The target is a CopG family ribbon-helix-helix protein from Flavobacterium: MKTVILNVRVSEETRDALIEESSNKGISISENIRAILSNHIKEDIDEENTDFSAFANGFYNSNEFLYLITWIYDKKGQPQDNSEKHILIELKNILLRVIKDNALPKHLIEEFENVLVDLIRVINQYNPGNNQFKFCKLFENESFDYSGFSAHIASKGSITRIYI

The starting binder is a nanobody: QVQLQESGGGLVQAGGSLRLSCAASGSIDSLNRVGWYRQAPGKEREFVAGITIADRTDYADSVKGRFTISRDNDTVYLQMNSLKPEDTAVYYCAAGDYAYRDRYEDMNYWGQGTQVTVSS

Backbone model:
Amino acid sequence: MKTVILNVRVSEETRDALIEESSNKGISISENIRAILSNHIKEDIDEENTDFSAFANGFYNSNEFLYLITWIYDKKGQPQDNSEKHILIELKNILLRVIKDNALPKHLIEEFENVLVDLIRVINQYNPGNNQFKFCKLFENESFDYSGFSAHIASKGSITRIYI
Amino acid sequence: QVQLQESGGGLVQAGGSLRLSCAASGSIDSLNRVGWYRQAPGKEREFVAGITIADRTDYADSVKGRFTISRDNDTVYLQMNSLKPEDTAVYYCAAGDYAYRDRYEDMNYWGQGTQVTVSS
Repeated sequence: MKTVILNVRVSEETRDALIEESSNKGISISENIRAILSNHIKEDIDEENTDFSAFANGFYNSNEFLYLITWIYDKKGQPQDNSEKHILIELKNILLRVIKDNALPKHLIEEFENVLVDLIRVINQYNPGNNQFKFCKLFENESFDYSGFSAHIASKGSITRIYI
Repeated sequence: QVQLQESGGGLVQAGGSLRLSCAASGSIDSLNRVGWYRQAPGKEREFVAGITIADRTDYADSVKGRFTISRDNDTVYLQMNSLKPEDTAVYYCAAGDYAYRDRYEDMNYWGQGTQVTVSS
């Protein structure tokens, strides 16, 4: 196949992240960029789960998804929540969309369903200034699998595939 | 507390159908999973079908295509079609607050069971 040179301007933050990722993989930055671009063009198909193609459909580039994930991670070890009720209802609706799209592996969908149960309970028992979540408590068997979710996102391979 | 009550069991000819119901009392909004289990004489209890708070369903391989789980408010149904003699068992409804990593054995609440007998 013939090759061409592409010139693109990237932020210093993006460049530094690519350098670090390439070093961790034991490959050159050029090899990593080529792999990322090739994978992006071809990779909307996951042989393990056909629903993984929805990851590439832009939902995971959305402010809504970022909002939900940021909230879930902010809750890690922080069961107290001061959000107004309408914010919790908005989070619930986003969470239902994540689960309904069925884009994640089954075990991660089940983690989100546990968050949904807890969120519905807190909404139904809403008590401003005294809401407590269970899904985020450290050292509990039922806690959200933060490390497993982070590993899944990292396994999708590219900072450019998970937009903020 | 959540209380579960099964109904709809009985005697049926092979190839026939039955519909089991599981009525829950208490706060069903706090339940993640509701499932059906069965135990034949001399055998271990086995998972049959489950449904989540988000209406995702799962089935044991032995019943896929023949059984359908569904939910309507506080009632969970198991439609059992094309019944076979090996489906003969006591069927239990079970529910849990959380599902931990695909384990239905972590159910917090159990019904008393309903007998299903499939004659040859």

Numbering is sequential along each chain, not by an antibody scheme. The target's site is mostly helical, with acidic Glu110, Glu111 and Glu113 near polar Asn114 and hydrophobic Leu116, Val117 and Ile120, while loops supply Lys134, Phe135 and Asn141 to Ser143. Every structure and outcome here is a computed prediction, not a lab result. Each mutant is made from and compared with the working design, the best so far.

Does the p.Ser30Pro/p.Asn32Gln/p.Arg56Thr/p.Tyr98Asp mutant bind better or worse than the start? Far worse, by prediction. Binder Arg56 forms a salt bridge with target Glu113 that threonine cannot make, and aspartate adds negative charge near an acidic surface. No reliable pose emerges, so these explanations are inferences.

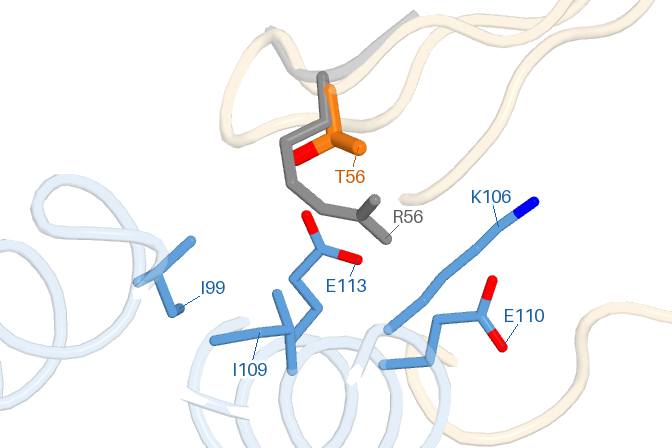
The p.Arg56Thr substitution is overlaid on the earlier pose near target Ile109 and Glu113, with the old side chain gray, the new orange and target residues blue. These views use one predicted model apiece and draw its polar contacts as dashes; the description keeps to bonds found in a majority of the models.

If p.Asp58Leu/p.Arg101Glu were made, would binding suffer? Yes, predicted binding drops. The pose is uncertain, but reversing the charge of binder Arg101 probably turns its salt bridge with target Glu111 into repulsion.

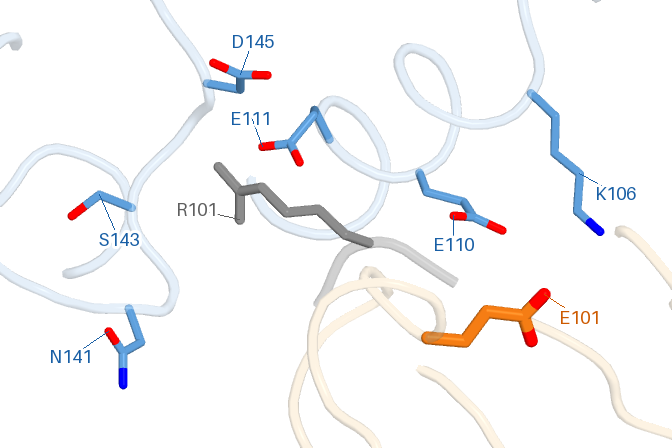
The p.Arg101Glu substitution is overlaid near target Glu111.

Does p.Leu31Ile/p.Arg33Asn/p.Ala99Val/p.Asp102Tyr improve affinity? No, predicted affinity falls sharply. Binder Leu31 only grazes target Val117 and the other replaced residues make no lasting contact, so the contacts leave this unexplained.

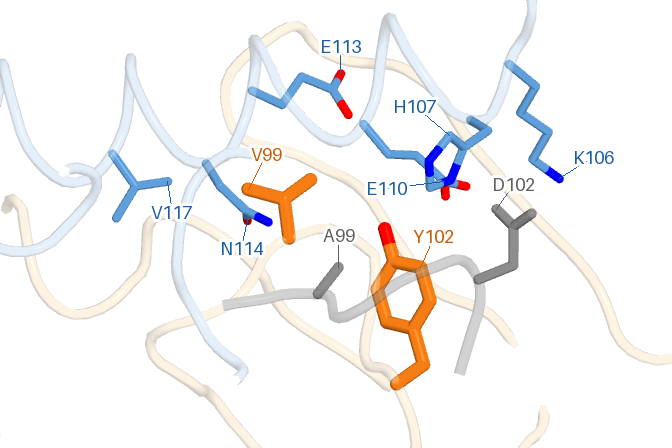
The p.Ala99Val/p.Asp102Tyr pair appears with target Glu110 and Asn114.

Were the binder to carry p.Tyr98Met/p.Asp102Tyr, how would it fare? Likely worse. The ring of binder Tyr98 rests against target Asn114 and Lys134, but without a dependable pose, its removal cannot be separated from the added bulk at binder position 102.

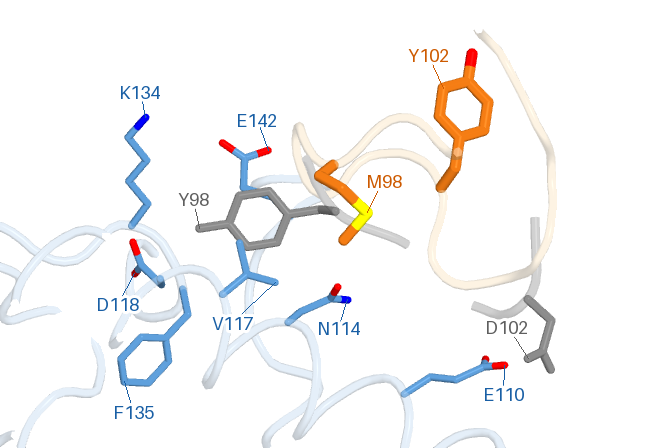
The p.Tyr98Met/p.Asp102Tyr pair appears with target Asn114 and Lys134.

Would you expect p.Ala54His/p.Arg101Ser to help? No, it should hinder engagement severely. Binder Ala54 nestles against target Ile99 and Glu113, where histidine may not fit, and serine cannot keep the salt bridge to target Glu111.

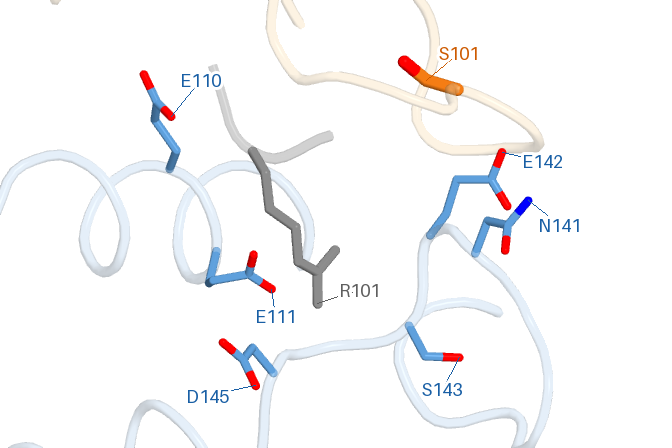
The p.Arg101Ser substitution is overlaid near target Glu111 and Ser143.

Is p.Arg56Lys/p.Ala99Tyr better or worse than the working design? Far worse in the model. Lysine keeps the charge but may not match arginine's fit against target Ile109 and Glu113, or the tyrosine may crowd the interface.

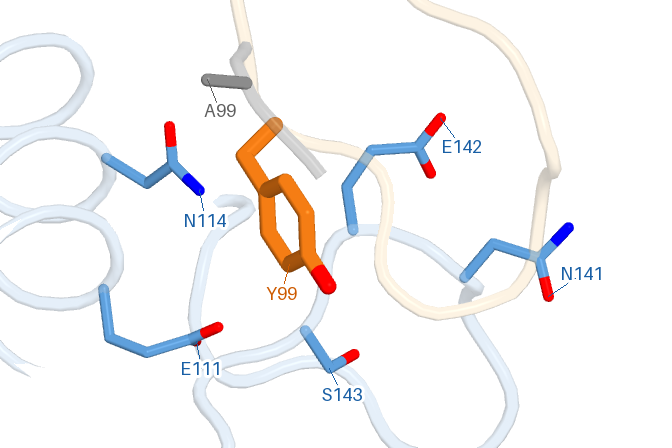
The p.Ala99Tyr substitution is overlaid near target Asn114 and Asn141.

Would binding suffer with p.Asp29Asn/p.Leu31Tyr/p.Ile53His/p.Arg101His? Yes, the predicted loss is large. Binder Ile53 meets target Leu116, Val117 and Ile120, a hydrophobic patch that probably disfavors a polar ring. Histidine, mostly uncharged, is also a weak substitute for arginine opposite target Glu111.

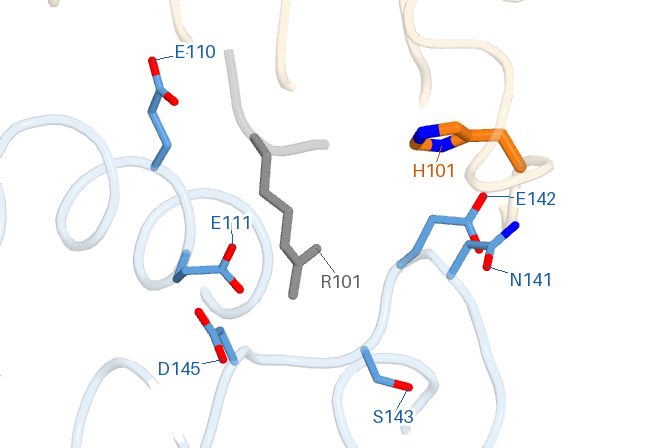
The p.Arg101His substitution is overlaid near target Glu111.

Can p.Ala54Val/p.Arg56Asn raise affinity? No, computed affinity drops steeply. Both original residues touch target Glu113. Branched valine may crowd that spot, while short, neutral asparagine gives up the salt bridge.

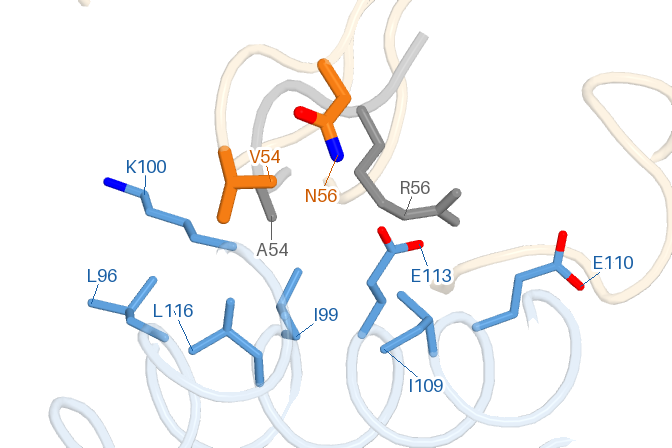
The p.Ala54Val/p.Arg56Asn pair appears with target Ile99 and Glu113.

How would a binder with p.Asp29Thr/p.Arg33Gln/p.Arg56Gln/p.Tyr100Arg fare? Likely far worse. Target Glu113 again loses its charged partner, a plausible cause, although the accompanying substitutions may contribute.

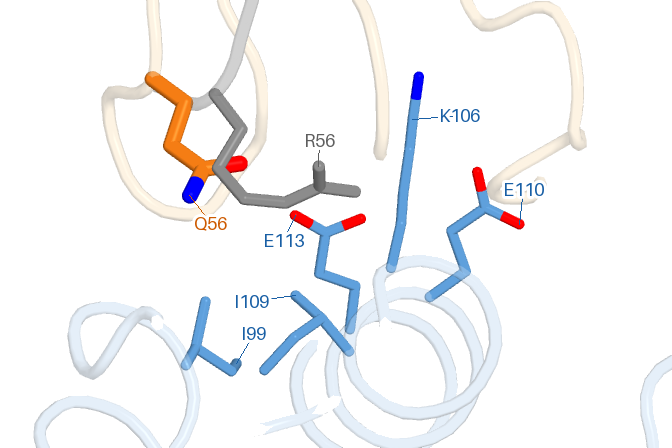
The p.Arg56Gln substitution appears with target Ile109 and Glu113.

Should p.Arg33Ala/p.Asp102Lys help the binder engage? No, it is expected to hinder greatly. Neither original residue holds a steady target contact, so the interface offers no explanation. They might instead support the shape of the binder's loops.

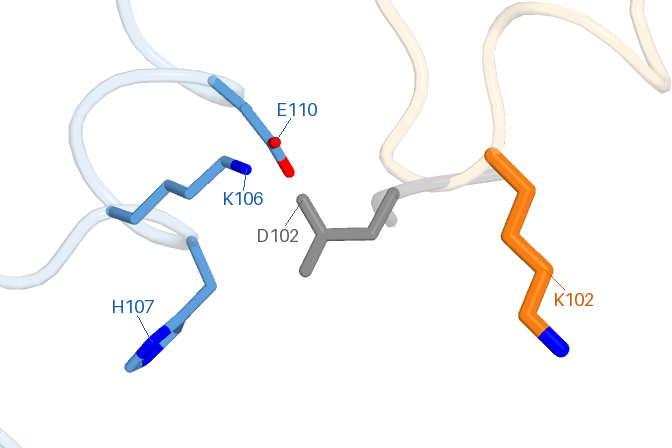
The p.Asp102Lys substitution appears with target Lys106, His107 and Glu110.

Does p.Asn32Gly/p.Thr52Ile/p.Ile53Phe/p.Arg56Asn strengthen or weaken binding? It greatly weakens modelled binding. Binder Asn32 and Thr52 hydrogen-bond to target Asn114 and Glu113, respectively. Their replacements lack the necessary polar side chains, and losing the Arg56 salt bridge probably compounds the damage.

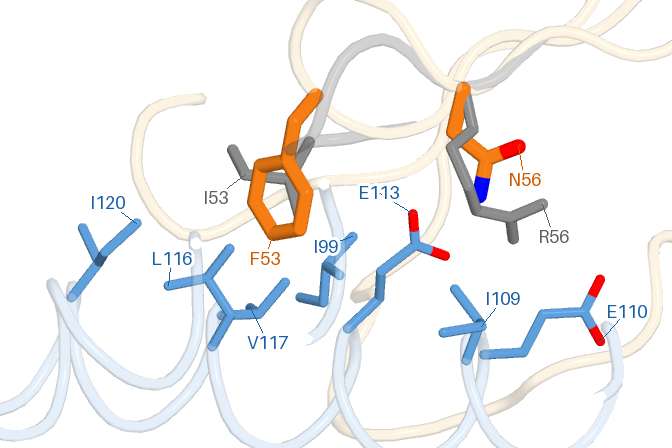
The p.Ile53Phe/p.Arg56Asn pair is overlaid near target Glu113 and Val117.

If p.Asn32Thr/p.Tyr100Arg were made, would binding suffer? Yes, it is predicted to. Threonine may be too short to keep the hydrogen bond to target Asn114, though the mutant also replaces the ring lying against target Glu142.

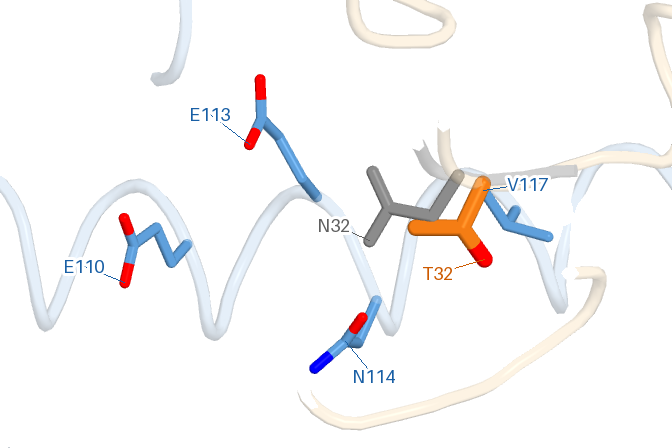
The p.Asn32Thr substitution appears with target Asn114 and Val117.

Does p.Asn32Thr/p.Asp58Glu/p.Tyr98Met/p.Arg101Glu improve affinity? No, expected affinity is much lower. With no trustworthy pose, the likeliest suspects are an acid facing target Glu111 and a disturbed hydrogen bond to target Asn114.

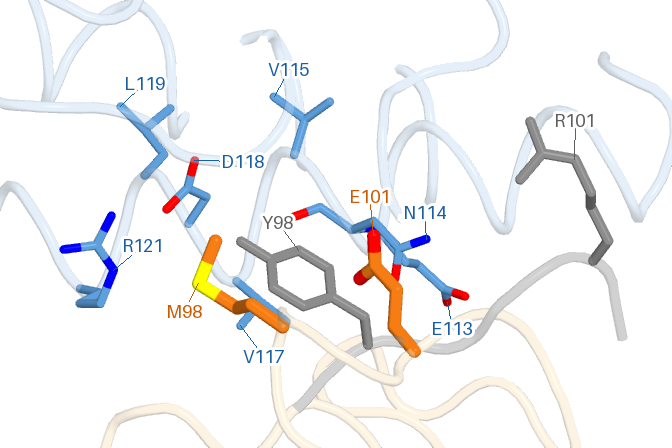
The p.Tyr98Met/p.Arg101Glu pair is overlaid with target Asn114, Val117 and Asp118.

Were the binder to carry p.Ile53Val/p.Tyr100Arg, how would it fare? Likely better, and both substitutions enter the working design. Binder Val53 still meets target Glu113, Leu116 and Val117, though no longer Ile120. Binder Arg100 lies against target Glu142 as tyrosine did, and its charge may suit that acid, although no salt bridge appears. The same arginine occurred in earlier losing mutants, and neither substitution is tested alone.

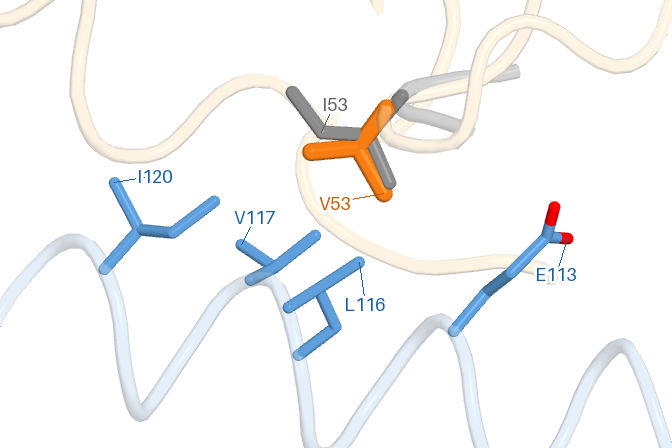
The p.Ile53Val substitution appears with target Leu116, Val117 and Ile120.

Would you expect p.Asn32Gly/p.Val53Tyr/p.Asp55Leu/p.Arg100Tyr to help? No, it should hinder engagement. The binder shifts: its Gly32 lacks the hydrogen bond to target Asn114, its Tyr53 trades valine's contacts for target Ile120, and its Ala54 leaves target Ile99. New hydrogen bonds, including those from binder Tyr100 to target Glu113 and Asn114, apparently do not compensate.

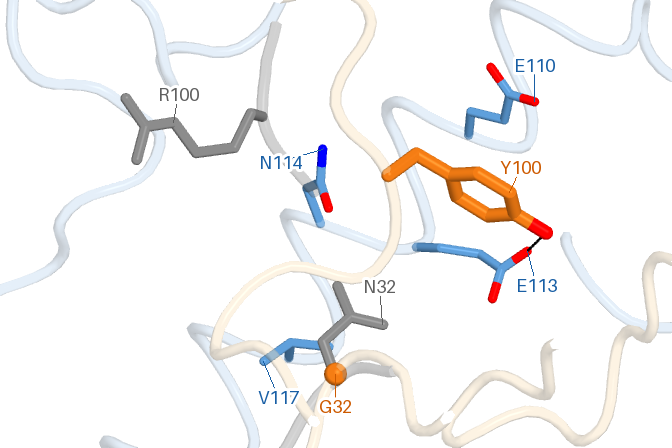
The p.Asn32Gly/p.Arg100Tyr pair appears with target Glu113 and Asn114, the old binder overlaid on the new pose.

Does p.Ser30Phe/p.Leu31Gln/p.Val53Arg/p.Tyr98Phe bind better or worse than the working design? Far worse, by prediction. The pose is unresolved, but a long, charged arginine seems ill suited to valine's place against target Leu116 and Val117.

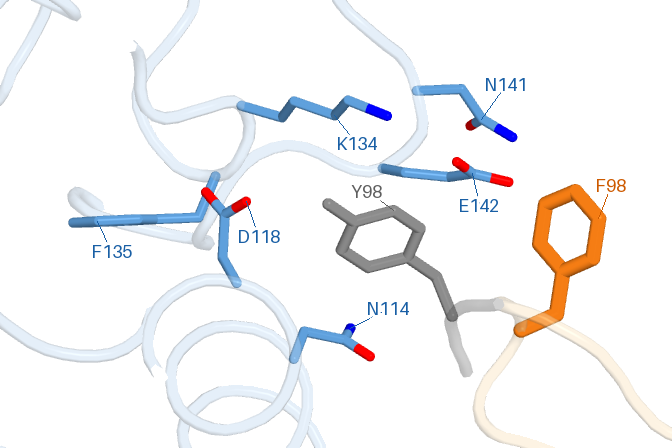
The p.Tyr98Phe substitution is overlaid near target Asn114 and Glu142.

Would binding suffer with p.Thr52Glu/p.Arg101Thr? Yes, modelled binding suffers heavily. Glutamate probably repels target Glu113, threonine's hydrogen-bond partner. In the working design, binder Arg101 both pairs with target Glu111 and hydrogen-bonds to the target backbone at Ser143 and Phe144, a network threonine is unlikely to span.

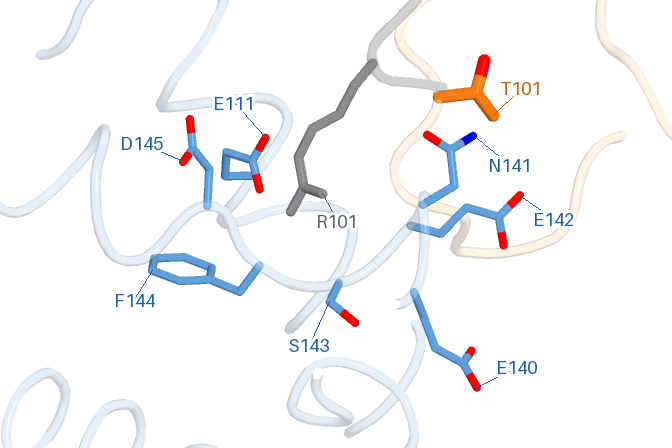
The p.Arg101Thr substitution is overlaid near target Glu111, Ser143 and Phe144.

Does p.Asp58Glu/p.Tyr98Met/p.Ala99Ser/p.Arg103Gly improve affinity? Yes, predicted affinity improves greatly, and all four substitutions are kept. Binder Met98 retains tyrosine's contacts with target Asn114 and Glu142 and also reaches Val117, Asp118, Lys134 and Phe135, perhaps because a flexible chain fits between helix and loop better than a rigid ring. Its backbone hydrogen-bonds to target Asn114, as that of binder Ala99 did, while the new Ser99 leans on target Asn141.

Binder Gly103 gains a backbone hydrogen bond to target Glu110 where arginine had no stable contact. Binder Glu58 preserves aspartate's salt bridge to target Lys106, and the unchanged binder Ser30 gains a hydrogen bond to target Lys134. Credit belongs to the combination, since Met98 and Glu58 also appeared in losing mutants.

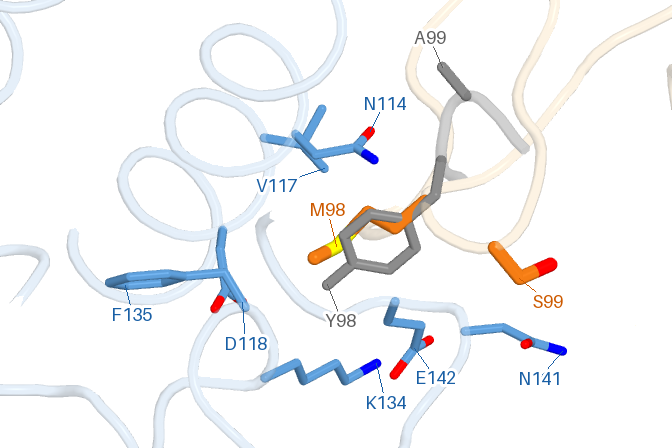
The p.Tyr98Met/p.Ala99Ser pair appears with target Asn114, Phe135 and Asn141.

The best design overall carries p.Ile53Val/p.Asp58Glu/p.Tyr98Met/p.Ala99Ser/p.Tyr100Arg/p.Arg103Gly, has a confidently modelled interface and is predicted to bind far better than the start: QVQLQESGGGLVQAGGSLRLSCAASGSIDSLNRVGWYRQAPGKEREFVAGITVADRTEYADSVKGRFTISRDNDTVYLQMNSLKPEDTAVYYCAAGDMSRRDGYEDMNYWGQGTQVTVSS

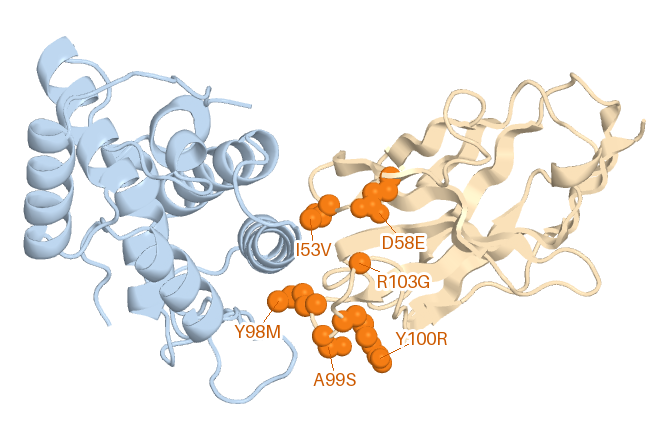
The whole final complex shows the target pale blue, the binder pale orange and side chains that differ from the start as orange spheres.

For this target, the predictions favor complementary charges: binder Arg56 against target Glu113, binder Arg101 against target Glu111, and an acid at binder position 58 against target Lys106. They also favor keeping the hydrogen bonds from binder Asn32 and Thr52 to target Asn114 and Glu113. Compact hydrophobic residues, valine and alanine at binder positions 53 and 54, suit the target's Ile99, Leu116 and Val117. In the binder's CDR3 loop, the favored combination is flexible, hydrophobic Met98 with Ser99, Arg100 and Gly103.

The predictions disfavor mutants that replace binder Arg56, Arg101 or Asn32, point acids at the target's glutamates, or put bulky or polar residues at binder positions 53 and 54. Mutants replacing binder Arg33 or Asp102 also fare poorly, although neither residue steadily touches the target. Because every mutant combines substitutions, each preference for a single position remains an inference.